Target, a DUF1993 domain-containing protein from Alphaproteobacteria: MTVSLHTAVVGTYQQMLPQLLWNLDKAEKHCTETGMSFDALGEARLAPDMWTLAKQISQSAHHSARAIEAVRKGSFSPDPDPIPSDLSLVRKEIKDAIVLVNAVQPGELDAIAHNDMQFRAGKYSMMFDVSDFLMTFSLPNFYFHVTTTYNILRTNGVQLGKADFIGFMRNRK
Starting binder, a nanobody: DVQLVESGGGLVQPGGSLRLSCAASESISSLNLVAWYRQGPGEQRELVAVILYSGESFYADSVKGRFTISRDNAKNMVYLLMSNLRPEDTAVYYCNRSNLPPWGQGTQVTVSS

Backbone model:
């Protein structure tokens, strides 16, 4: 038995990206019902030295759909700029990511798994195999950002539970 | 897993319309998303449209403005309404939750004069 990169990576994004939109929908409803500013929520942070909600959401797309685009090209660079608190822009970014990840061909990532992949950050660079980049850099960052998004929403009163985060598993019957 | 069964394909002339159906063996409200894919002769399977649990829908650029995906939770159905069909839309159409097995048998759509 083997697990493909497609199942491990694309399958994870297919499961979790819709949950970001779902959680944002609940957050927007919460803001409407309580009079809280939805734009102000976009600026919320778990700690003063951590990124805003809007940036956390955008980074989830960066470490999912953009990671797939990057391994196709052979290079990835971090997004250095802050994201505005306009959650409609980051919502669009997640919607675009959903389309991209659902279009990935089975076997596509596995076929390039051992190709060279360069990470570039200013004057620094690192080399990976595509598989190592996806599994040890991109996927952990993706989980970090989707989890941090959930936690910021929770600490700001949005009624979320673990099921809103996990979504729907492909369990055996 | 939930079983998804496609139907509603057929022969249609260019510019015509057709509605495909995707029947689920269990409640579709237990699925995070359902997507339509298509595979033309000698081609790879490609994404056509996605519908989320929320009802929100998304489309590949090639079908935007022509195709509409929808869901009917009471009937456990997902639909693809195809309008202004072109010969390039000729394919076997599949509904799926992951772009991975298991796949249904699909439903053939043929657009030809």
């Amino acid at each position: 038995m083997t697990v493909s990169l497609h199942t491990a990576v694309v399958g994870t994004y297919q499961q979790m990206l819709p949950q970001l939109l779902w959680n944002l929908d609940k957050a927007e409803k919460h803001c409407t019902e309580t009079g809280m500013s939805f734009d102000a929520l976009g600026e919320a942070r778990l700690a003063p030295d951590m990124w805003t909600l809007a940036k956390q959401i955008s980074q989830s797309a960066h470490h999912s759909a953009r990671a797939i685009e990057a391994v196709r090209k052979g290079s990835f660079s971090p997004d250095p700029d802050p994201i505005p608190s306009d959650l409609s822009l980051v919502r669009k970014e997640i919607k675009d990511a959903i389309v991209l990840v659902n279009a990935v061909q089975p076997g596509e990532l596995d076929a390039i798994a051992h190709n060279d992949m360069q990470f570039r950050a200013g004057k620094y660079s690192m080399m990976f195999d595509v598989s190592d980049f996806l599994m040890t850099f991109s996927l952990p960052n993706f989980y970090f950002h989707v989890t941090t998004t959930y936690n910021i929403l929770r600490t700001n009163g949005v009624q979320l539970g673990k099921a809103d985060f996990i979504g729907f598993m492909r369990n055996r019957k | 897993d939930v079983q998804l069964v496609e139907s509603g394909g057929g022969l249609v002339q260019p510019g015509g319309s057709l509605r495909l159906s995707c029947a689920a063996s269990e409640s579709i409200s237990s699925l995070n998303l359902v997507a339509w894919y298509r595979q033309g002769p000698g081609e790879q399977r490609e994404l056509v449209a996605v519908i989320l649990y929320s009802g929100e829908s998304f489309y590949a650029d090639s079908v935007k403005g022509r195709f509409t995906i929808s869901r009917d939770n009471a009937k456990n159905m997902v639909y693809l309404l195809m309008s202004n069909l072109r010969p390039e839309d000729t394919a076997v159409y599949y509904c799926n939750r992951s772009n991975l097995p298991p796949w249904g048998q699909g439903t053939q759509v043929t657009v030809s004069s």

Residues are numbered sequentially along each chain as shown, not by an antibody scheme. Structures and outcomes alike are computed, not measured: they are in silico predictions, with binding judged from how a model scores the interface. Whether any of these designs really binds is unknown.

The modelled site combines helix surface (His6, Thr7, Gln14, Pro18, Leu21, Trp22, Asp25, Lys95, Ile98, Val99, Asn102, Ala103) with loop residues (Val104, Gln105, Pro106, Phe168, Lys173). It is largely greasy, with polar and charged groups around it.

In the starting pose, the binder's framework residues Tyr37, Gln44, Arg45 and Leu47 cover the target's stretch from Val99 to Gln105. CDR2 lies across Pro18, Trp22, Lys95 and Val99, with Glu56 near both Asp25 and Lys95. In CDR3, Ser98 bonds to Gln14 through its backbone, Asn99 reaches Val104 and Pro106, and Leu100 rests against His6. Asn32 in CDR1 meets Phe168.

Each mutant below is built on the best design so far and compared with it.

## Pro102 to Val

This CDR3 replacement is predicted to weaken binding, so the starting design stays the best so far. Pro102 has no steady contact with the target, and the model does not place Val102 reliably. The contacts therefore leave the result unexplained.

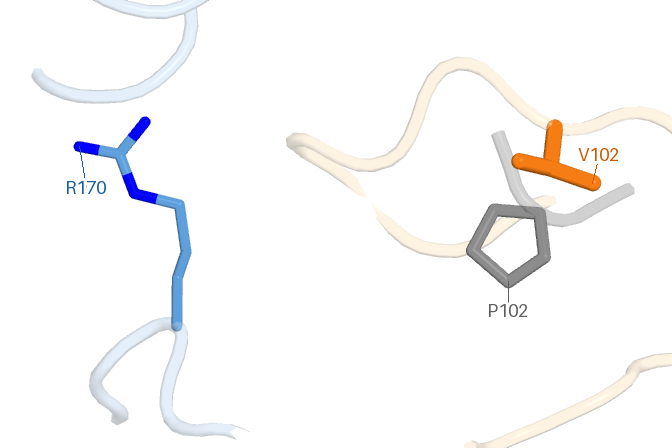
Close-up of Pro102 to Val, with the old side chain in gray, the new one in orange and the target's Arg170 in blue. Dashes in these pictures mark polar contacts in a single prediction; only those that persist from model to model count as bonds in the text.

## Ser98 to Tyr

Predicted binding is essentially unchanged with this CDR3 replacement, and the best design so far is kept. The backbone of Ser98 hydrogen-bonds to the target's Gln14. Tyr98 keeps that bond, adds one from its backbone to His6, and lays its ring near Gln14 and Arg170. The extra contact brings no predicted gain, perhaps because a large side chain has little to bury itself against among these polar neighbors.

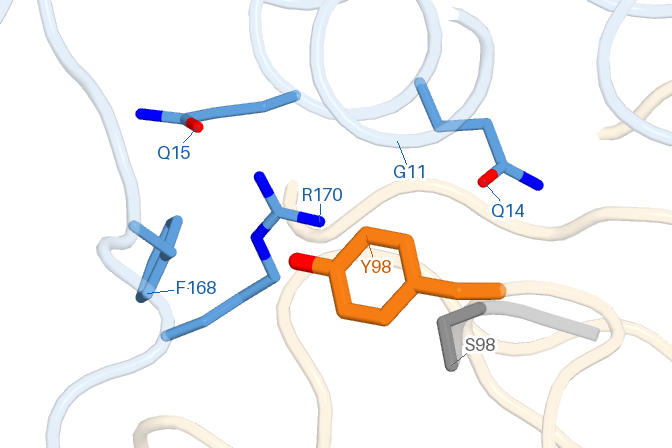
Close-up of Ser98 to Tyr, with the target's Gly11, Gln14, Gln15, Phe168 and Arg170.

## Phe58 to Asp

Here predicted affinity is far lower, and the mutant is not carried forward. Phe58, in CDR2, lies against the target's Lys95 and Val99. The model finds no dependable position for Asp58. A likely reason is polarity: a small charged group cannot replace the greasy surface of Phe beside Val99, even with an oppositely charged lysine nearby.

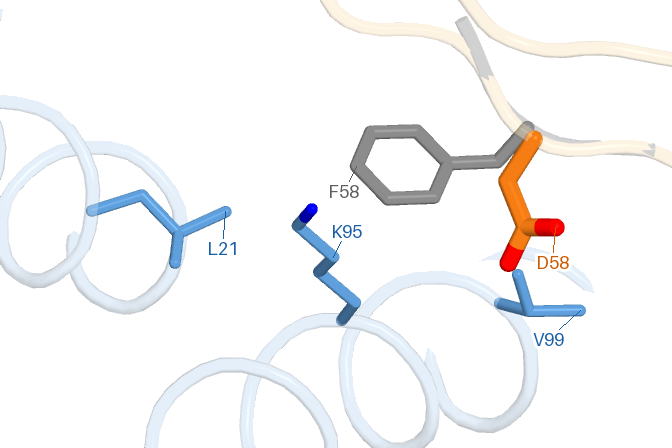
Close-up of Phe58 to Asp, the mutant laid onto the earlier design's pose, with the target's Leu21, Lys95 and Val99.

## Pro102 to Phe

The mutant comes out behind in the prediction, and the best design so far remains the starting one. Position 102 has now been given a small greasy side chain and a large aromatic one, neither with a trustworthy placement. Since Pro102 itself has no steady target contact, its value may lie in holding the CDR3 loop in shape, though the contacts cannot show this.

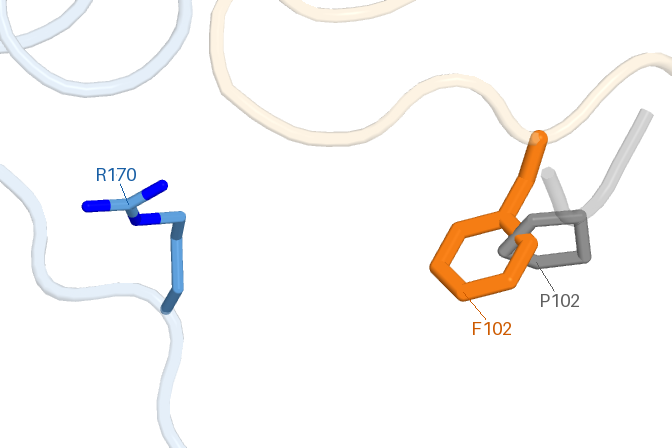
Close-up of Pro102 to Phe, with the target's Arg170.

## Ile28 to Leu with Glu56 to Asp

Together, these replacements in CDR1 and CDR2 are predicted to strengthen binding, and the pair becomes the best design so far. Residue 28 has no steady target contact before or after. Glu56 forms a salt bridge with the target's Lys95 but also sits near Asp25, a like charge; the shorter Asp56 loses the salt bridge and stays near Asp25. Gains appear elsewhere: Asn32 hydrogen-bonds to Gln19, Leu33 meets Asn102, and Leu100 reaches Pro106. These may outweigh the lost salt bridge, but the credit cannot be split between the two replacements.

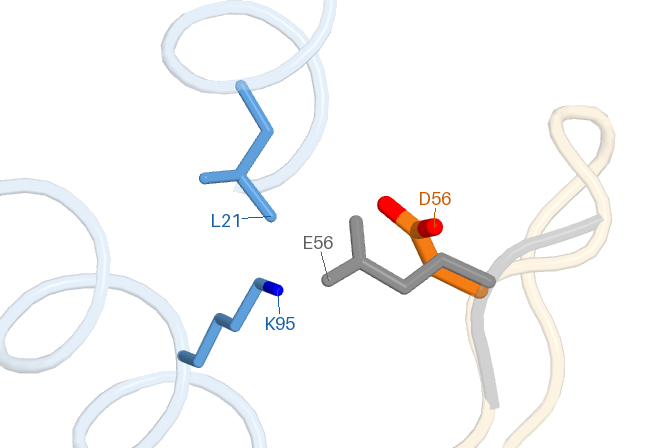
Close-up of Glu56 to Asp, with the target's Leu21 and Lys95.

## Ser30 to Met

The predicted effect of this CDR1 replacement is negative, and the best design so far is unchanged. Ser30 only grazes the target's Phe168, and Met30 finds no steady contact at all. Asn32 also loses its hydrogen bond to Gln19. The longer, greasy side chain apparently gains no surface to bury against, which would leave nothing to offset that loss.

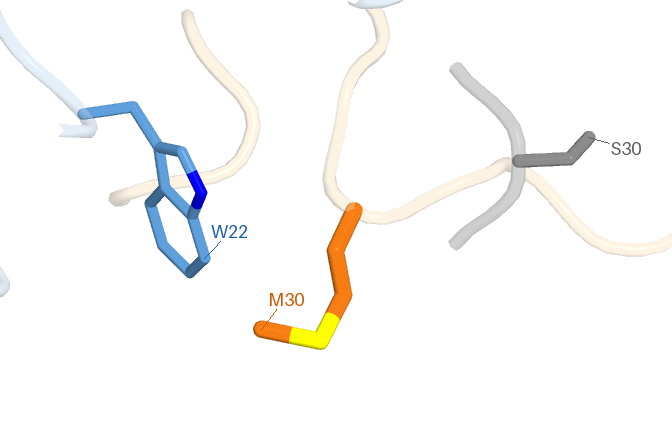
Close-up of Ser30 to Met, the old binder laid onto the new pose, with the target's Trp22.

## Ser98 to Thr

Predicted binding is stronger, and Thr98 is carried forward in the new best design so far. Both Ser98 and Thr98 make only light contact with the target's His6 and Gln14, so the listed contacts do not account for the gain. Thr adds one methyl group while keeping the hydroxyl, a much smaller change than the Tyr tried here earlier.

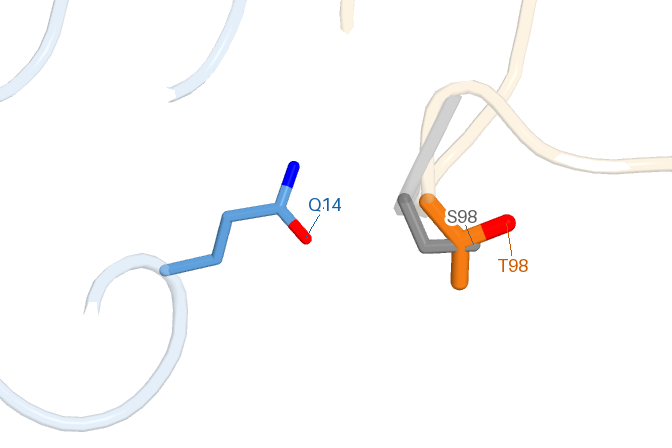
Close-up of Ser98 to Thr, with the target's Gln14.

## Val50 to Gly with Tyr53 to Phe

This CDR2 double mutant comes out behind in the prediction and is dropped. Gly50 loses Val50's contact with the target's Asn102, while Phe53 gains one with Trp22 that Tyr53 lacks in this pose. Asn32 shifts from Phe168 to Pro18, where it also forms a hydrogen bond, and Asp1 meets Lys173. Against that, Leu33 and Tyr37 both lose their hold on Asn102. Weaker contact around Asn102 is a plausible cause, but neither replacement can be blamed alone.

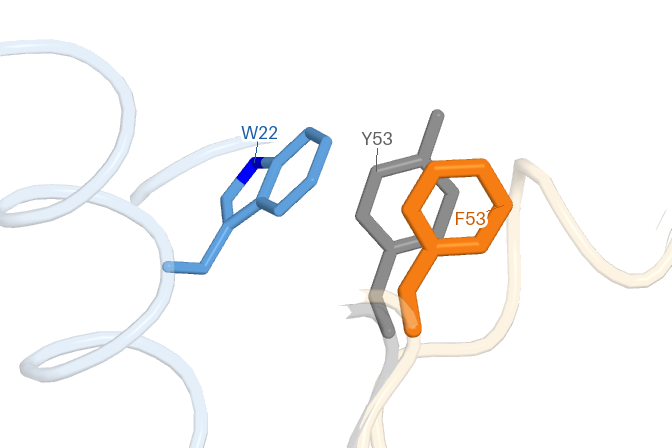
Close-up of Tyr53 to Phe, the old binder laid onto the new pose, with the target's Trp22.

## Leu100 to Asp

Predicted binding is far weaker, and Leu100 stays. This CDR3 leucine nestles against the target's His6 and Pro106, whereas Asp100 has no placement the model trusts. A charged side chain in place of a greasy one probably forfeits the contact with Pro106.

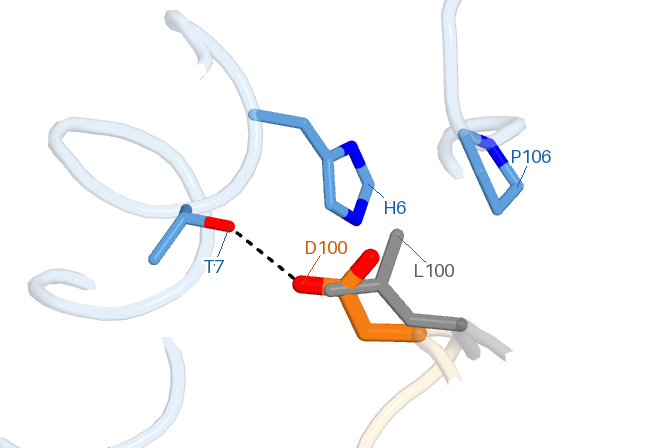
Close-up of Leu100 to Asp, with the target's His6, Thr7 and Pro106.

## Asn32 to Gly

With this CDR1 replacement, predicted affinity is higher, and Gly32 joins the best design so far. Asn32 sits against the target's Phe168, while Gly32, without a side chain, merely brushes it. Leu33 loses Asn102, but Tyr53 now covers Trp22. Perhaps a polar side chain gains little against the Phe168 ring, so that giving it up costs less than the new aromatic contact returns.

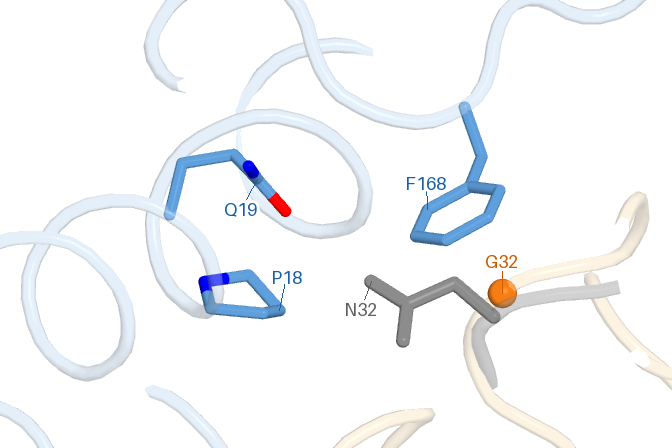
Close-up of Asn32 to Gly, with the target's Pro18, Gln19 and Phe168.

## Glu26 to Trp

The prediction barely separates this CDR1 mutant from the best design so far, which is kept. Glu26 and Trp26 both lie along the target's Lys173, and Leu33 regains Asn102 in the mutant. Trp brings more surface but gives up a negative charge beside a lysine; the two effects may roughly cancel.

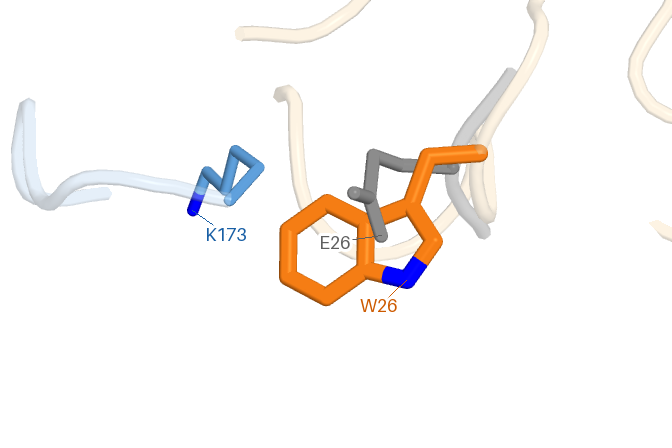
Close-up of Glu26 to Trp, with the target's Lys173.

## Leu33 to Phe with Leu52 to Val

Paired, these replacements in CDR1 and CDR2 leave predicted binding far weaker, and neither is kept. Leu33 lightly touches the target's Gln14, Pro18 and Asn102, and Leu52 sits on Pro18. Neither new side chain has a reliable position. One becomes bulkier and the other smaller, which may spoil the fit around Pro18, but the pair does not show which matters more.

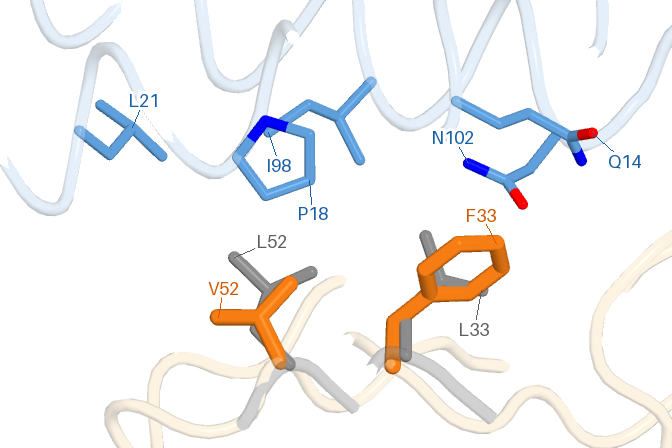
Close-up of Leu33 to Phe with Leu52 to Val, with the target's Gln14, Pro18, Leu21, Ile98 and Asn102.

## Leu100 to Ser

This replacement is predicted to weaken binding, and the best design so far keeps Leu100. Ser100 loses the contact with the target's His6 and keeps only a faint one with Pro106. It is small and polar where Leu is broad and greasy, which fits the loss. The predicted drop is smaller than with Asp100, which also brings a charge.

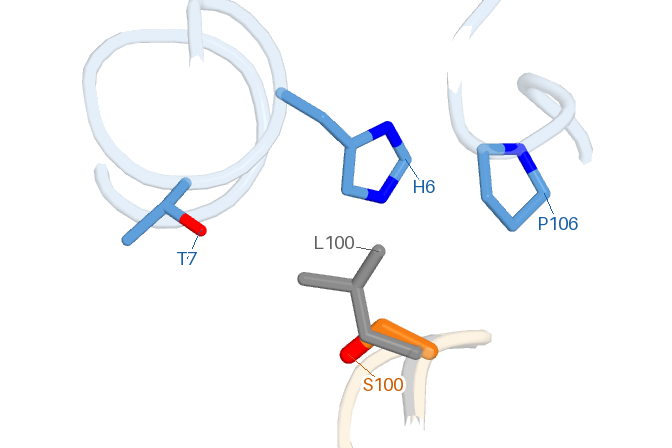
Close-up of Leu100 to Ser, with the target's His6, Thr7 and Pro106.

## Phe58 to Leu

The mutant comes out ahead in the prediction and becomes the best design so far. Leu58 meets the same target residues as Phe58: Lys95, Ile98 and Val99. Elsewhere, Leu52 now reaches Ile98, and the backbone of Ser30 hydrogen-bonds to Lys173. A compact aliphatic side chain seems to suit this greasy patch at least as well as an aromatic ring, whereas the earlier Asp did not.

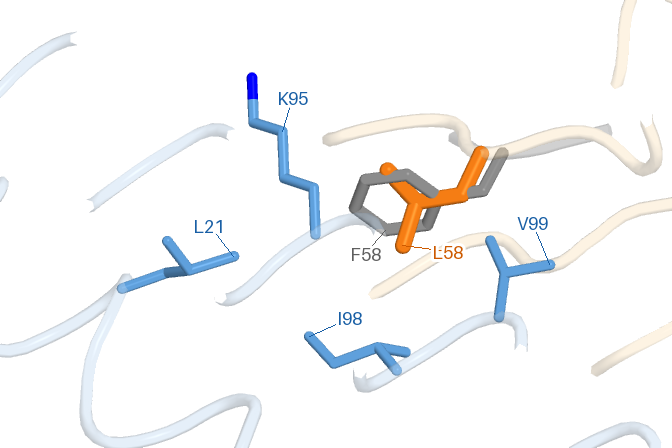
Close-up of Phe58 to Leu, with the target's Leu21, Lys95, Ile98 and Val99.

## Leu31 to Ile with Gly32 to Ala

For this CDR1 pair the predicted effect is negative, and the best design so far stands. Ala32 rests more firmly on the target's Phe168 than Gly32 does, but Ile31 loses Leu31's light touch on Lys173. Val2 also leaves Lys173, and Val50 leaves Asn102. Those losses may outweigh the gain at Phe168; the two replacements are not separated.

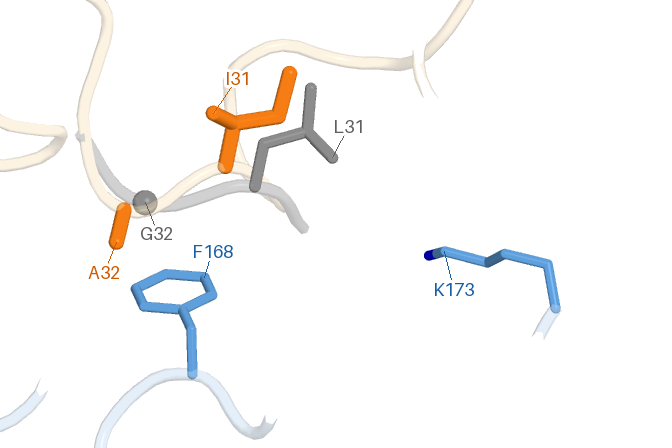
Close-up of Leu31 to Ile with Gly32 to Ala, with the target's Phe168 and Lys173.

## Asn99 to Tyr

Predicted binding is far weaker with this CDR3 replacement, which is not adopted. The side chain of Asn99 hydrogen-bonds to the backbone of the target's Val104 and also touches Pro106. Tyr99 loses both and turns to His6 instead. Val2, Glu26 and Ser30 all lose Lys173 as well. The bulk of Tyr probably cannot fit where the compact Asn does.

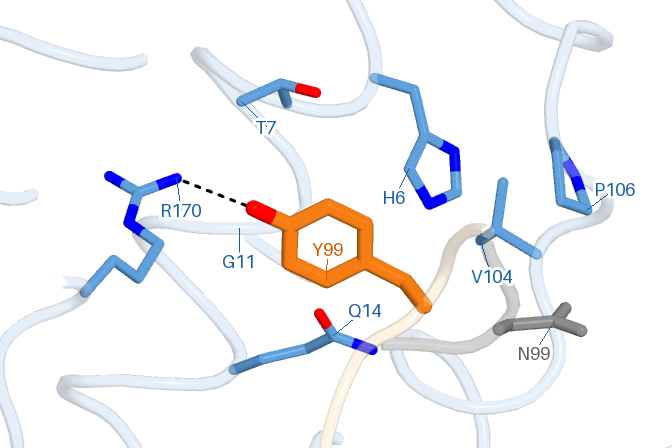
Close-up of Asn99 to Tyr, with the target's His6, Thr7, Gly11, Gln14, Val104, Pro106 and Arg170.

## The final design

The overall best is the Phe58 to Leu mutant, which carries Leu28, Gly32, Asp56, Leu58 and Thr98. Its predicted binding is far stronger than that of the starting design, and its modelled interface is confident.

Final design: DVQLVESGGGLVQPGGSLRLSCAASESLSSLGLVAWYRQGPGEQRELVAVILYSGDSLYADSVKGRFTISRDNAKNMVYLLMSNLRPEDTAVYYCNRTNLPPWGQGTQVTVSS

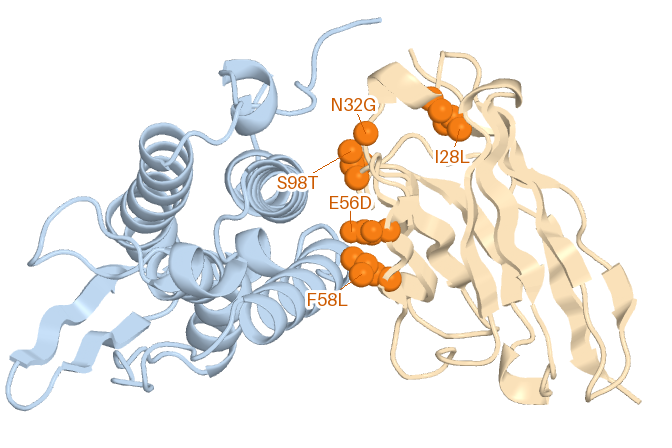
The whole final complex, target in pale blue and binder in pale orange, with the side chains that differ from the start as orange spheres.

## What this target wants from a binder

The predictions favor greasy side chains over the target's greasy helix surface. Position 58 wants an aliphatic residue: Leu is preferred to Phe, and Asp is strongly disfavored. Position 100 wants Leu against His6 and Pro106; Ser is worse and Asp worse still. Leu52, on Pro18 and Ile98, looks worth keeping, though it was changed only alongside Leu33.

Position 99 favors Asn, compact and able to hydrogen-bond to the backbone of Val104. At 98, small Thr is preferred to Ser, while bulky Tyr brings no gain. Pro102 is best left alone, despite lacking steady target contact.

In CDR1, Gly32 is preferred to Asn; Ala was tried only together with Ile31, so its own effect is open. Ser30 is favored over Met, and position 26 accepts Glu or Trp beside Lys173. Asp56 arrived with Leu28, so their shared benefit cannot be assigned.

Framework residues Tyr37, Gln44, Arg45 and Leu47 hold the stretch from Val99 to Gln105 in the final model, but were never varied. Above all, the predictions advise against putting charge into the greasy contacts at 58 and 100, or bulk in place of Asn99.